# Shaping a helical minibinder to an acetyltransferase surface

The binder covers a surface of UDP-N-acetylbacillosamine N-acetyltransferase, from a Synergistaceae bacterium, that is built mostly from loops. Small and aliphatic side chains lie among polar and charged ones, and a 68-residue minibinder lays two helices across them.

Target sequence: MPKRPLYIIGAGSQSKVLLSMIQECGKECAGIFDDDEKLFGSTLWGVPVRGRISDMPDKEETEAFIAIGDNNTREEVSGRFRNVSWSLLVHPEACIHSSVEMGEGSAIFPGTIIHAESVIGRHVIINSAAVLGYGTRIGDFSHIGMRCSIADKVIIDKNVLLGMGSVIIPKVHILNDVTIGAGSTIIKNLGPGGVYVGNPARRVLRPIIDTEEP

Starting binder: DELEEIAENFYEELNRLIEAFAEQIEKFDEEEDEDGMEKAYADFQESLQRMFDRYMEQQAAERAARRQ

The two are predicted to dock like this:
Amino acid sequence: MPKRPLYIIGAGSQSKVLLSMIQECGKECAGIFDDDEKLFGSTLWGVPVRGRISDMPDKEETEAFIAIGDNNTREEVSGRFRNVSWSLLVHPEACIHSSVEMGEGSAIFPGTIIHAESVIGRHVIINSAAVLGYGTRIGDFSHIGMRCSIADKVIIDKNVLLGMGSVIIPKVHILNDVTIGAGSTIIKNLGPGGVYVGNPARRVLRPIIDTEEP
Amino acid sequence: DELEEIAENFYEELNRLIEAFAEQIEKFDEEEDEDGMEKAYADFQESLQRMFDRYMEQQAAERAARRQ
Repeated sequence: MPKRPLYIIGAGSQSKVLLSMIQECGKECAGIFDDDEKLFGSTLWGVPVRGRISDMPDKEETEAFIAIGDNNTREEVSGRFRNVSWSLLVHPEACIHSSVEMGEGSAIFPGTIIHAESVIGRHVIINSAAVLGYGTRIGDFSHIGMRCSIADKVIIDKNVLLGMGSVIIPKVHILNDVTIGAGSTIIKNLGPGGVYVGNPARRVLRPIIDTEEP
Repeated sequence: DELEEIAENFYEELNRLIEAFAEQIEKFDEEEDEDGMEKAYADFQESLQRMFDRYMEQQAAERAARRQ
């Protein structure tokens, strides 16, 4: 069968994890594109850094994955291409119910569990050992941190960062562009926008208003 | 199917654990009991870790059986 070359965009810390995942999925990475000129001609675990991100061919025959953890950067890079086939990477040790729909460009890390009827958007990162309950929805470009626990029918909109170890009770809706600090407990709808932390999570205000606890 | 049953049992336990935890957090928040909230979170994480470890063991055993 013809093999589309599979590329990674980004040569940072996420790239080694993604190279390992690609290999565990039985695929090979043909190259890495990154704008850091100091990396040109180097290799990452034997995979060459081929040039700038703009050097990657923008065509249907090109399969690629954006190995960048920052949601805004990942979205910006995705918008630079019109024709690329974005890969969906699912670790073999993830447990995902067969009814789950997942968008292109997304990555599901080891140990993650996704229950029936859930829908994962495009360019979503679901990090290691996260648990998503029945009928959850994760919007495009969101990042679910390690060991997050997301109960049934939670809706997370676009460009949300859920910090590692956070917990969301059933049916909560987190609107666009929310950032949630590590170890937070979400018991109410949040957003749009804002940074929330704590147990229960509260919106972070400018530091002069409330006493912060350690 | 056995994998589906294992997963559904885990999710039922998870939802019960999350709901109980949320009730504790709401109570301690109303009481302004920060120590209580921190302990509840730590206890929840410990319970979740034990549930997750058991689930992963069950999943691995069933997947290995299917390869045979």

All structures here are predictions, and effects on binding are computed from them, not measured. Each candidate is made from the incumbent, the best design so far, and compared with it. Mutations always refer to the binder.

## I18V + E26F

In helix 1, I18 rests against the target's A151, V167 and I169, and E26 against I187. Predicted binding is weaker, and the starting design remains the incumbent. The candidate has no reliable placement on the target. Shortening I18 may underfill a hydrophobic patch, though the new ring at 26 could also be responsible.

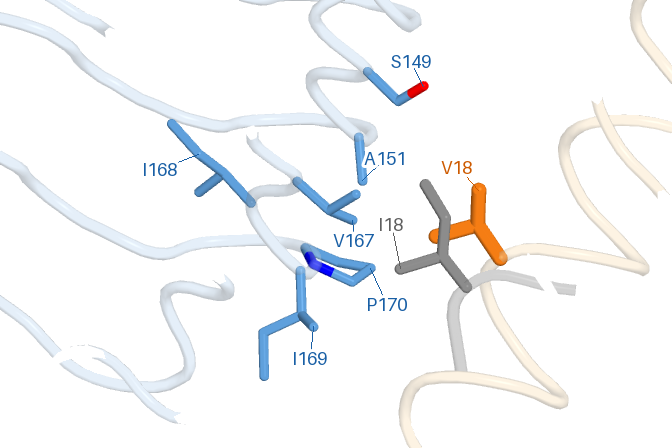
I18V near target A151, V167 and I169, with the old side chain gray, the new one orange and target residues blue. Only one of the repeated predictions is pictured each time, with dashes for its possible hydrogen bonds; only those that persist from model to model count as bonds in the text.

## Y55L + R63E

Both positions lie in helix 2, where Y55 meets the target's I113 and R63 has no stable partner. The pair brings a predicted loss and is dropped. With the binding mode uncertain, I cannot separate the removal of the ring from the charge reversal.

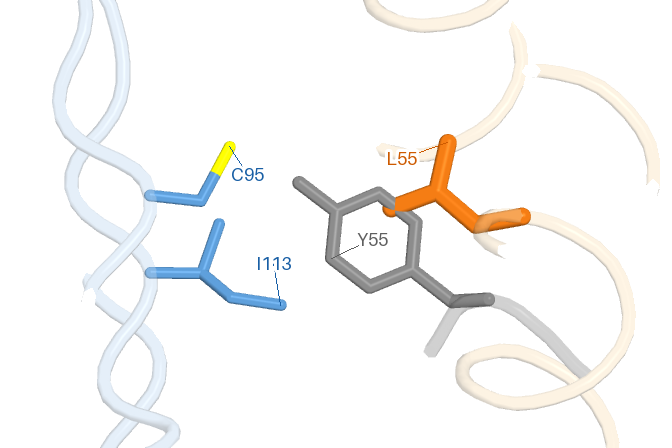
Y55L beside target C95 and I113.

## I18V + Y41F

I18 sits on its aliphatic patch, while Y41 in helix 2 hydrogen-bonds to the target's G165 backbone and leans on G183 and N199. Predicted binding is much weaker, so neither mutation stays. No convincing complex emerges. Phenylalanine lacks the hydroxyl, but I18V has now appeared in two losses, which makes it a suspect too.

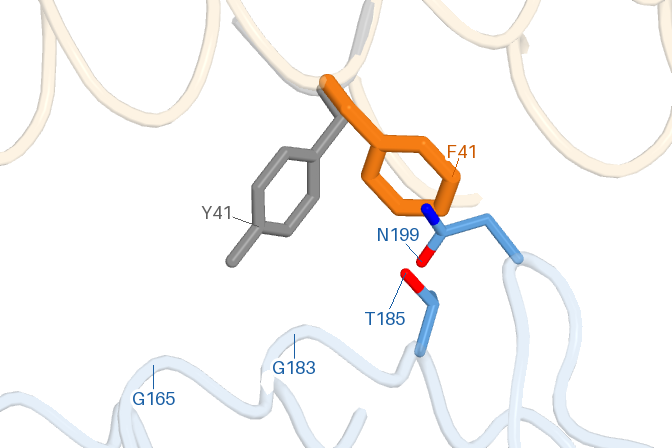
Y41F, overlaid on the incumbent's pose, with target G165, G183, T185 and N199.

## E8A + E19K

These helix 1 glutamates only graze the target, E8 at H115 and E19 at P170. Predicted binding is essentially unchanged, and the incumbent stands. Neither replacement finds a lasting partner, although binder Y11 adds a hydrogen bond to the target's Y134 backbone. Both positions seem peripheral in this design.

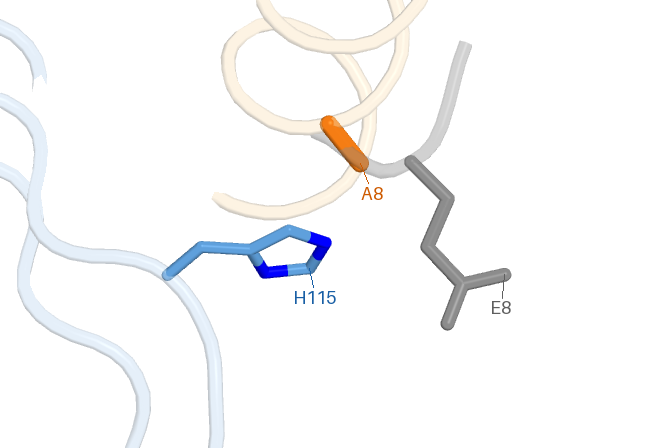
E8A next to target H115.

## F21T + Y41D

F21 in helix 1 covers the target's V167 and T185, and Y41 reaches G165, G183 and N199. A large predicted loss rules the candidate out. Its pose is too uncertain to interpret, but exchanging two rings for short polar groups plausibly strips away too much hydrophobic surface at once.

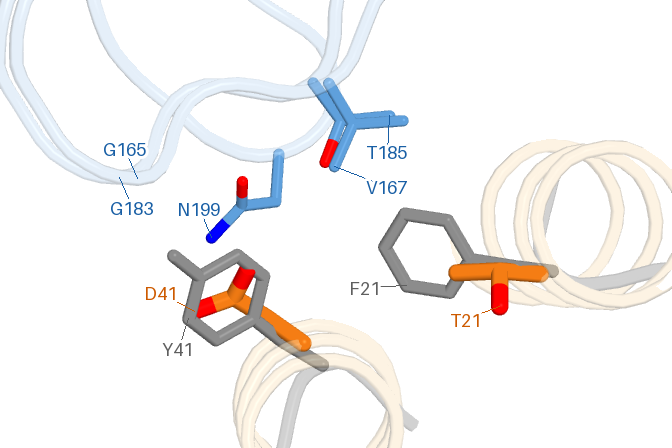
Y41D and F21T with target G165, V167, T185 and N199.

## Y11F + D29L

Y11 lies over the target's I113, H115, V131 and G133, hydrogen-bonding to the backbone of I114 and H115. D29, further along helix 1, touches P200 and forms a salt bridge with R202. Predicted binding holds level, and the pair is not kept. F11 still sits on target I113, I114 and H115, while L29 just brushes I187 and P200. The polar links appear dispensable here, perhaps because the ring remains.

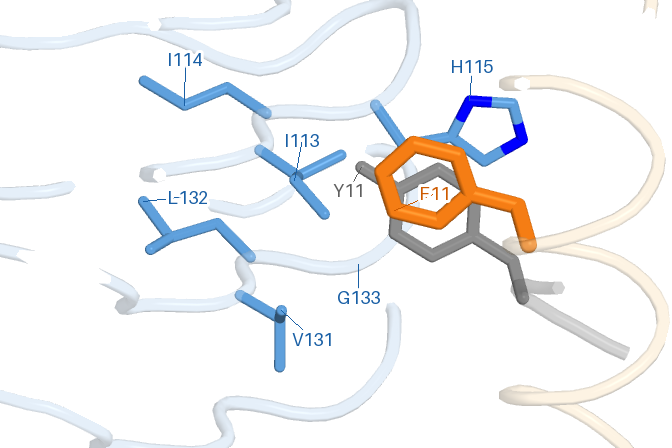
Y11F against target I113, I114, H115 and V131.

## F21D + Y55W

The original rings contact the target's V167 and T185 (F21) and I113 (Y55). Predicted binding is far weaker, and the incumbent is retained. There is no trustworthy pose. A carboxylate facing valine would be costly to bury, consistent with the loss involving F21T, but tryptophan might also crowd its site.

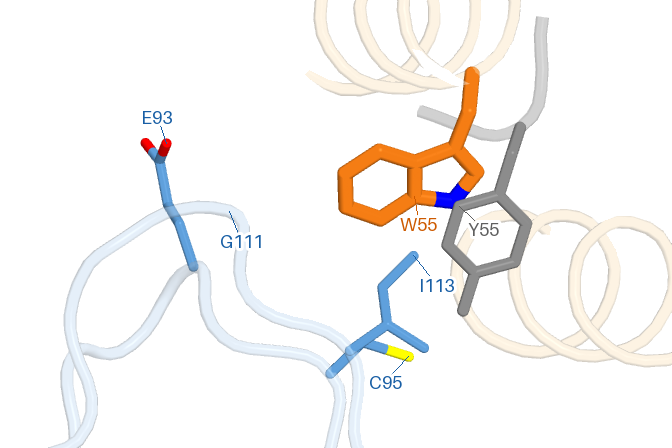
Y55W among target E93, C95, G111 and I113.

## N15M + M37I

N15 in helix 1 skims the target's A151 and D152, and M37 in helix 2 skims N199 and P200. The result is a large predicted gain, and this candidate becomes the incumbent.

M15 settles on A151, which binder I18 gives up, while I37 makes no persistent contact. Binder Y11 gains a hydrogen bond to the target's Y134 backbone, and binder D53 a salt bridge with R147. Flexible, nonpolar methionine probably suits the alanine surface better than an amide does, though neither mutation is tested alone.

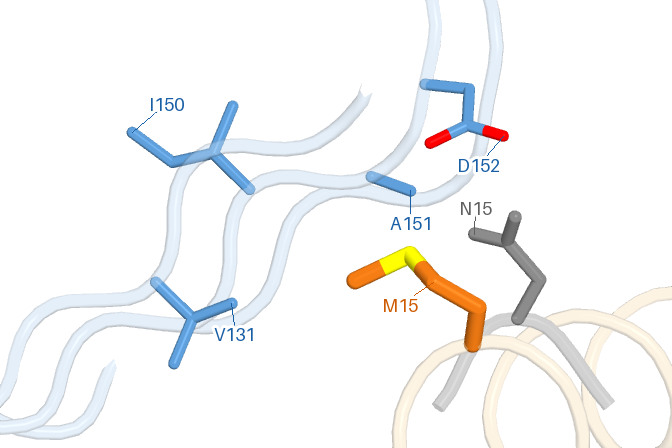
N15M near target V131, A151 and D152.

## M15W + Q59H

M15 now lies on the target's A151, and Q59 in helix 2 has glancing contact with E93 and G111. Predicted binding is much weaker, so M15 and Q59 stay. W15 lands on target D152 and P170, and H59 on C95. The binder shifts, pulling its A7 off C95 and I113 and its L14 off S149. The indole may be too bulky for the methionine's place.

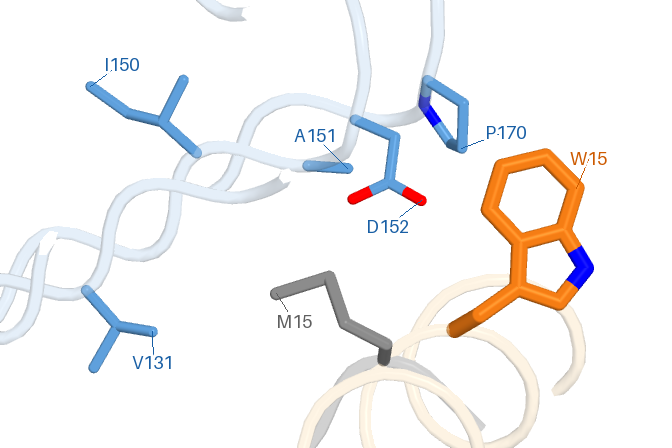
M15W with target A151, D152 and P170.

## F10Y + E26I

In helix 1, F10 contacts the target's I113 and V131, while E26 has no regular partner in this incumbent. Predicted binding is stronger, and both mutations are carried forward. Y10 keeps only I113, and I26 lightly touches I169. Binder D29 regains its salt bridge to R202 and F52 returns to A129, but I18 and Y41 shed some packing. These mixed changes do not clearly explain the gain.

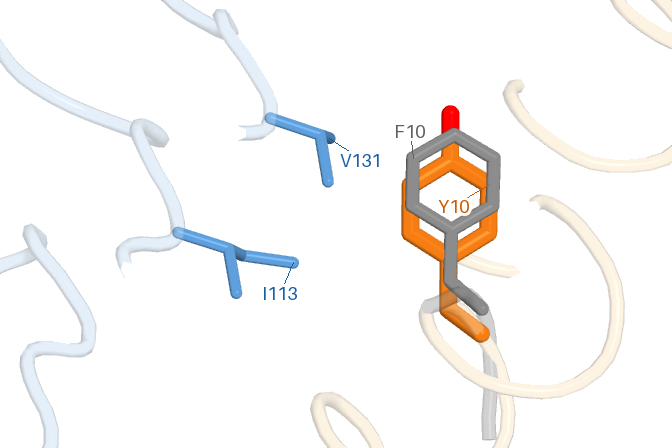
F10Y beside target I113 and V131.

## M15V + I37N

M15 rests on the target's A151, and I37 now grazes N199 and P200. This pair gives a predicted loss and is set aside. N37 hydrogen-bonds to N199, including its backbone, yet V15 loses steady contact, and binder Y11 trades the target's Y134 backbone for that of D152. Valine is probably too short. Together with M15W, this suggests that position 15 needs reach without bulk.

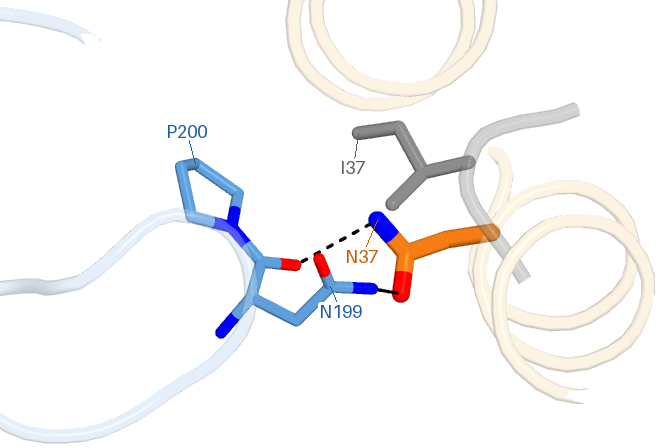
I37N facing target N199 and P200.

## Y41F + F44I

Y41 currently hydrogen-bonds to the target's G183 backbone and touches N199, while F44, a turn along helix 2, covers V167. There is no appreciable predicted change, and the incumbent holds. F41 spreads over target T185, I187, N199 and P200, whereas I44 makes only faint contact. Extra packing may offset the loss of the salt bridge from binder D29 to R202. The hydroxyl at 41 is not essential here, adding to the suspicion of I18V.

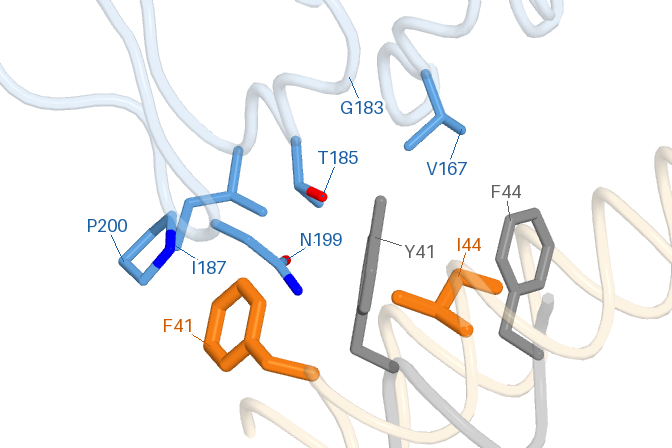
Y41F and F44I with target V167, T185, I187, N199 and P200.

## Y11Q + E19F

Y11 spans the target's H115, V131 and G133, with hydrogen bonds to D152 and the Y134 backbone; E19 brushes P170. Predicted binding is weaker, and both mutations are discarded. Q11 touches V131 and hydrogen-bonds to H115, while binder E8 loses its own bond to that histidine. F19 settles on P170. Since Y11F was tolerated, the missing ring is the likelier cost.

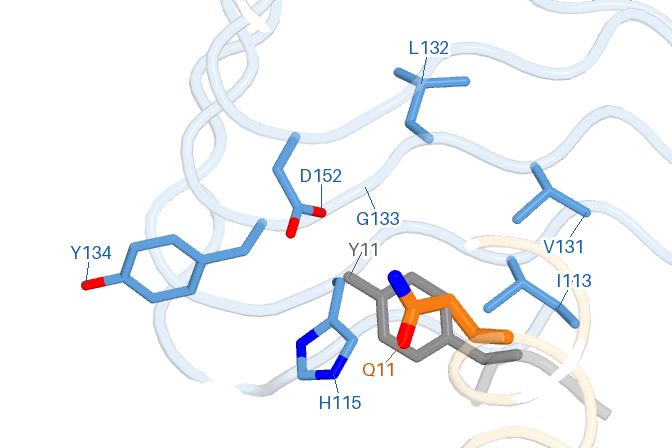
Y11Q among target H115, V131, G133, Y134 and D152.

## Y11K + L14E

Y11 holds the same site around the target's H115, and L14, next along that face of helix 1, contacts V131 and S149. A large predicted loss leaves the incumbent in place. K11 retains only H115. E14 hydrogen-bonds to S149 but lies against V131, where I would expect the cost of dehydrating a charge to outweigh that bond.

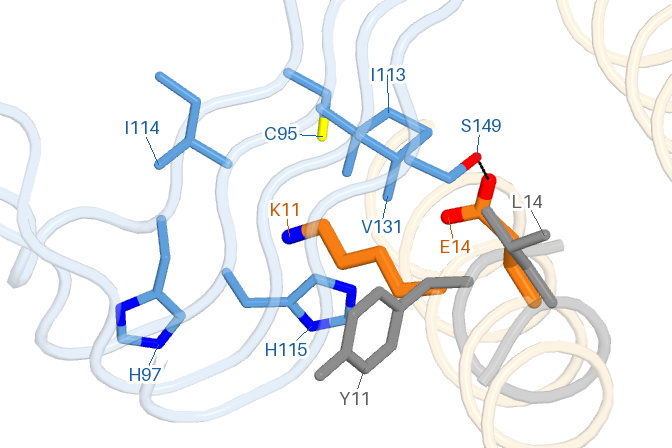
Y11K and L14E near target I113, H115, V131 and S149.

## D29E + Y41T

D29 touches the target's P200 and pairs with R202, and Y41 engages the G183 backbone and N199. Predicted binding is weaker, so the pair goes no further. E29 keeps the charge but loses the salt bridge, just reaching I187 and K188. T41 touches N199 without a hydrogen bond. Because other candidates lose that bridge at no net cost, the smaller contribution from 41 may matter more.

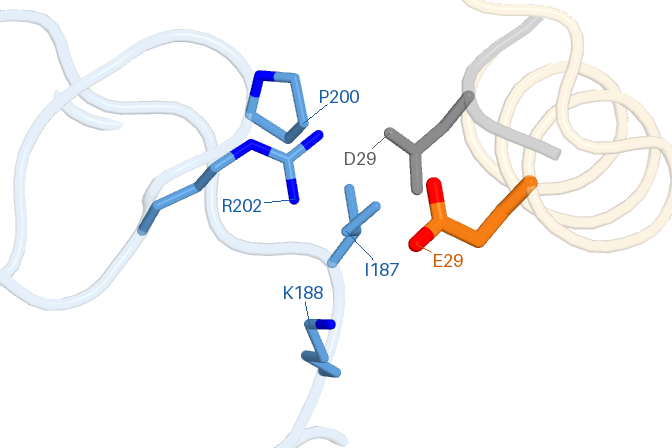
D29E with target I187, K188, P200 and R202.

## Y41N + L48D

Y41 again starts against the target's G183 and N199, while L48 in helix 2 has no consistent contact. A predicted gain makes this the new incumbent. N41 sits against N199 and hydrogen-bonds to its backbone, and D48 forms a salt bridge with target R147. An idle leucine thus becomes a complementary charge, and the amide may compensate for the lost ring. Their separate shares are unknown.

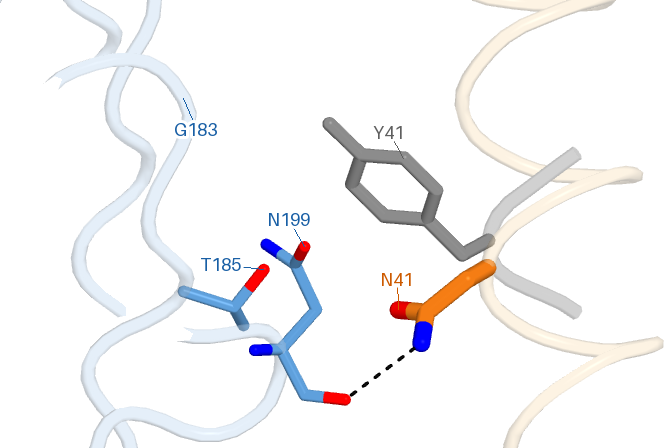
Y41N near target G183, T185 and N199.

## E4A + L14N

E4, near the start of helix 1, has no stable partner, and L14 lies on the target's V131. Predicted binding is weaker, and neither mutation is adopted. A4 grazes C95, while N14 hydrogen-bonds to S149 and leaves V131. As with L14E, a bond to the serine seems a poor exchange for leucine's packing, even without a charge.

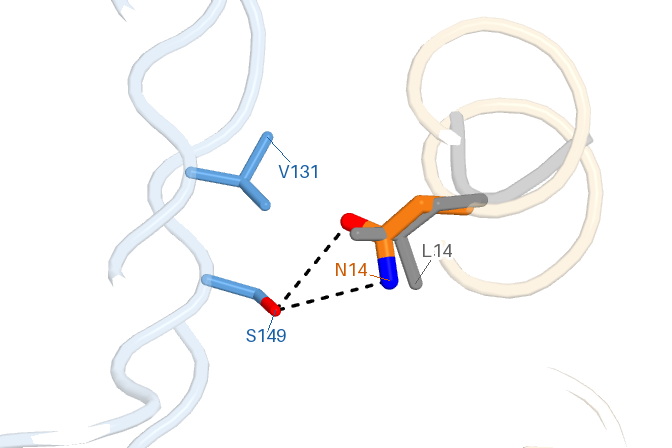
L14N beside target V131 and S149.

## The resulting design

The best design overall carries F10Y + N15M + E26I + M37I + Y41N + L48D. Its interface is confidently modelled, and its predicted binding is much stronger than that of the start.

Final binder: DELEEIAENYYEELMRLIEAFAEQIIKFDEEEDEDGIEKANADFQESDQRMFDRYMEQQAAERAARRQ

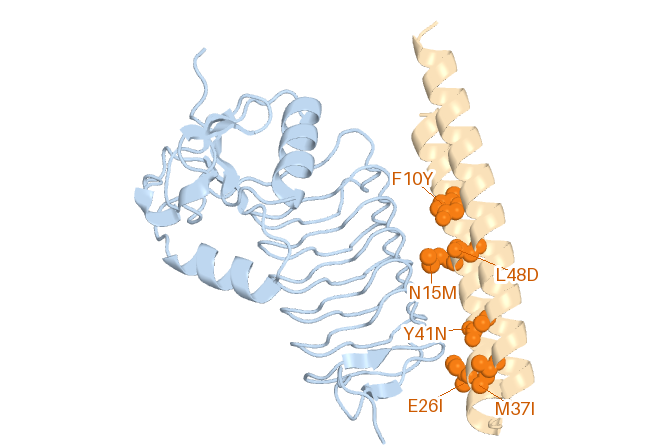
The whole final complex, with the target pale blue, the binder pale orange and side chains that differ from the start as orange spheres.

## What this target wants

Mutations come in pairs throughout, so these preferences are inferences. The predictions favor a largely hydrophobic face on helix 1: aromatic rings at 10 and 11 over the target's I113, H115 and V131, leucine at 14 on V131, and methionine at 15 on A151. Binder I18, F21, A22 and I26 continue that face across V167, I169 and T185.

On helix 2, the predictions favor aspartate at 48 opposite the target's R147, together with asparagine at 41 bonding to the N199 backbone; phenylalanine at 41 is tolerated in one pairing. Binder F44 and F52 add packing on V167 and A129, while D29's salt bridge to R202 appears optional.

The changes to avoid, on these predictions, are nonaromatic polar residues at 11, polar or charged ones at 14 and 21, a short or very bulky side chain at 15, and probably a shorter one at 18. New hydrogen bonds are not expected to help when they cost hydrophobic packing on helix 1.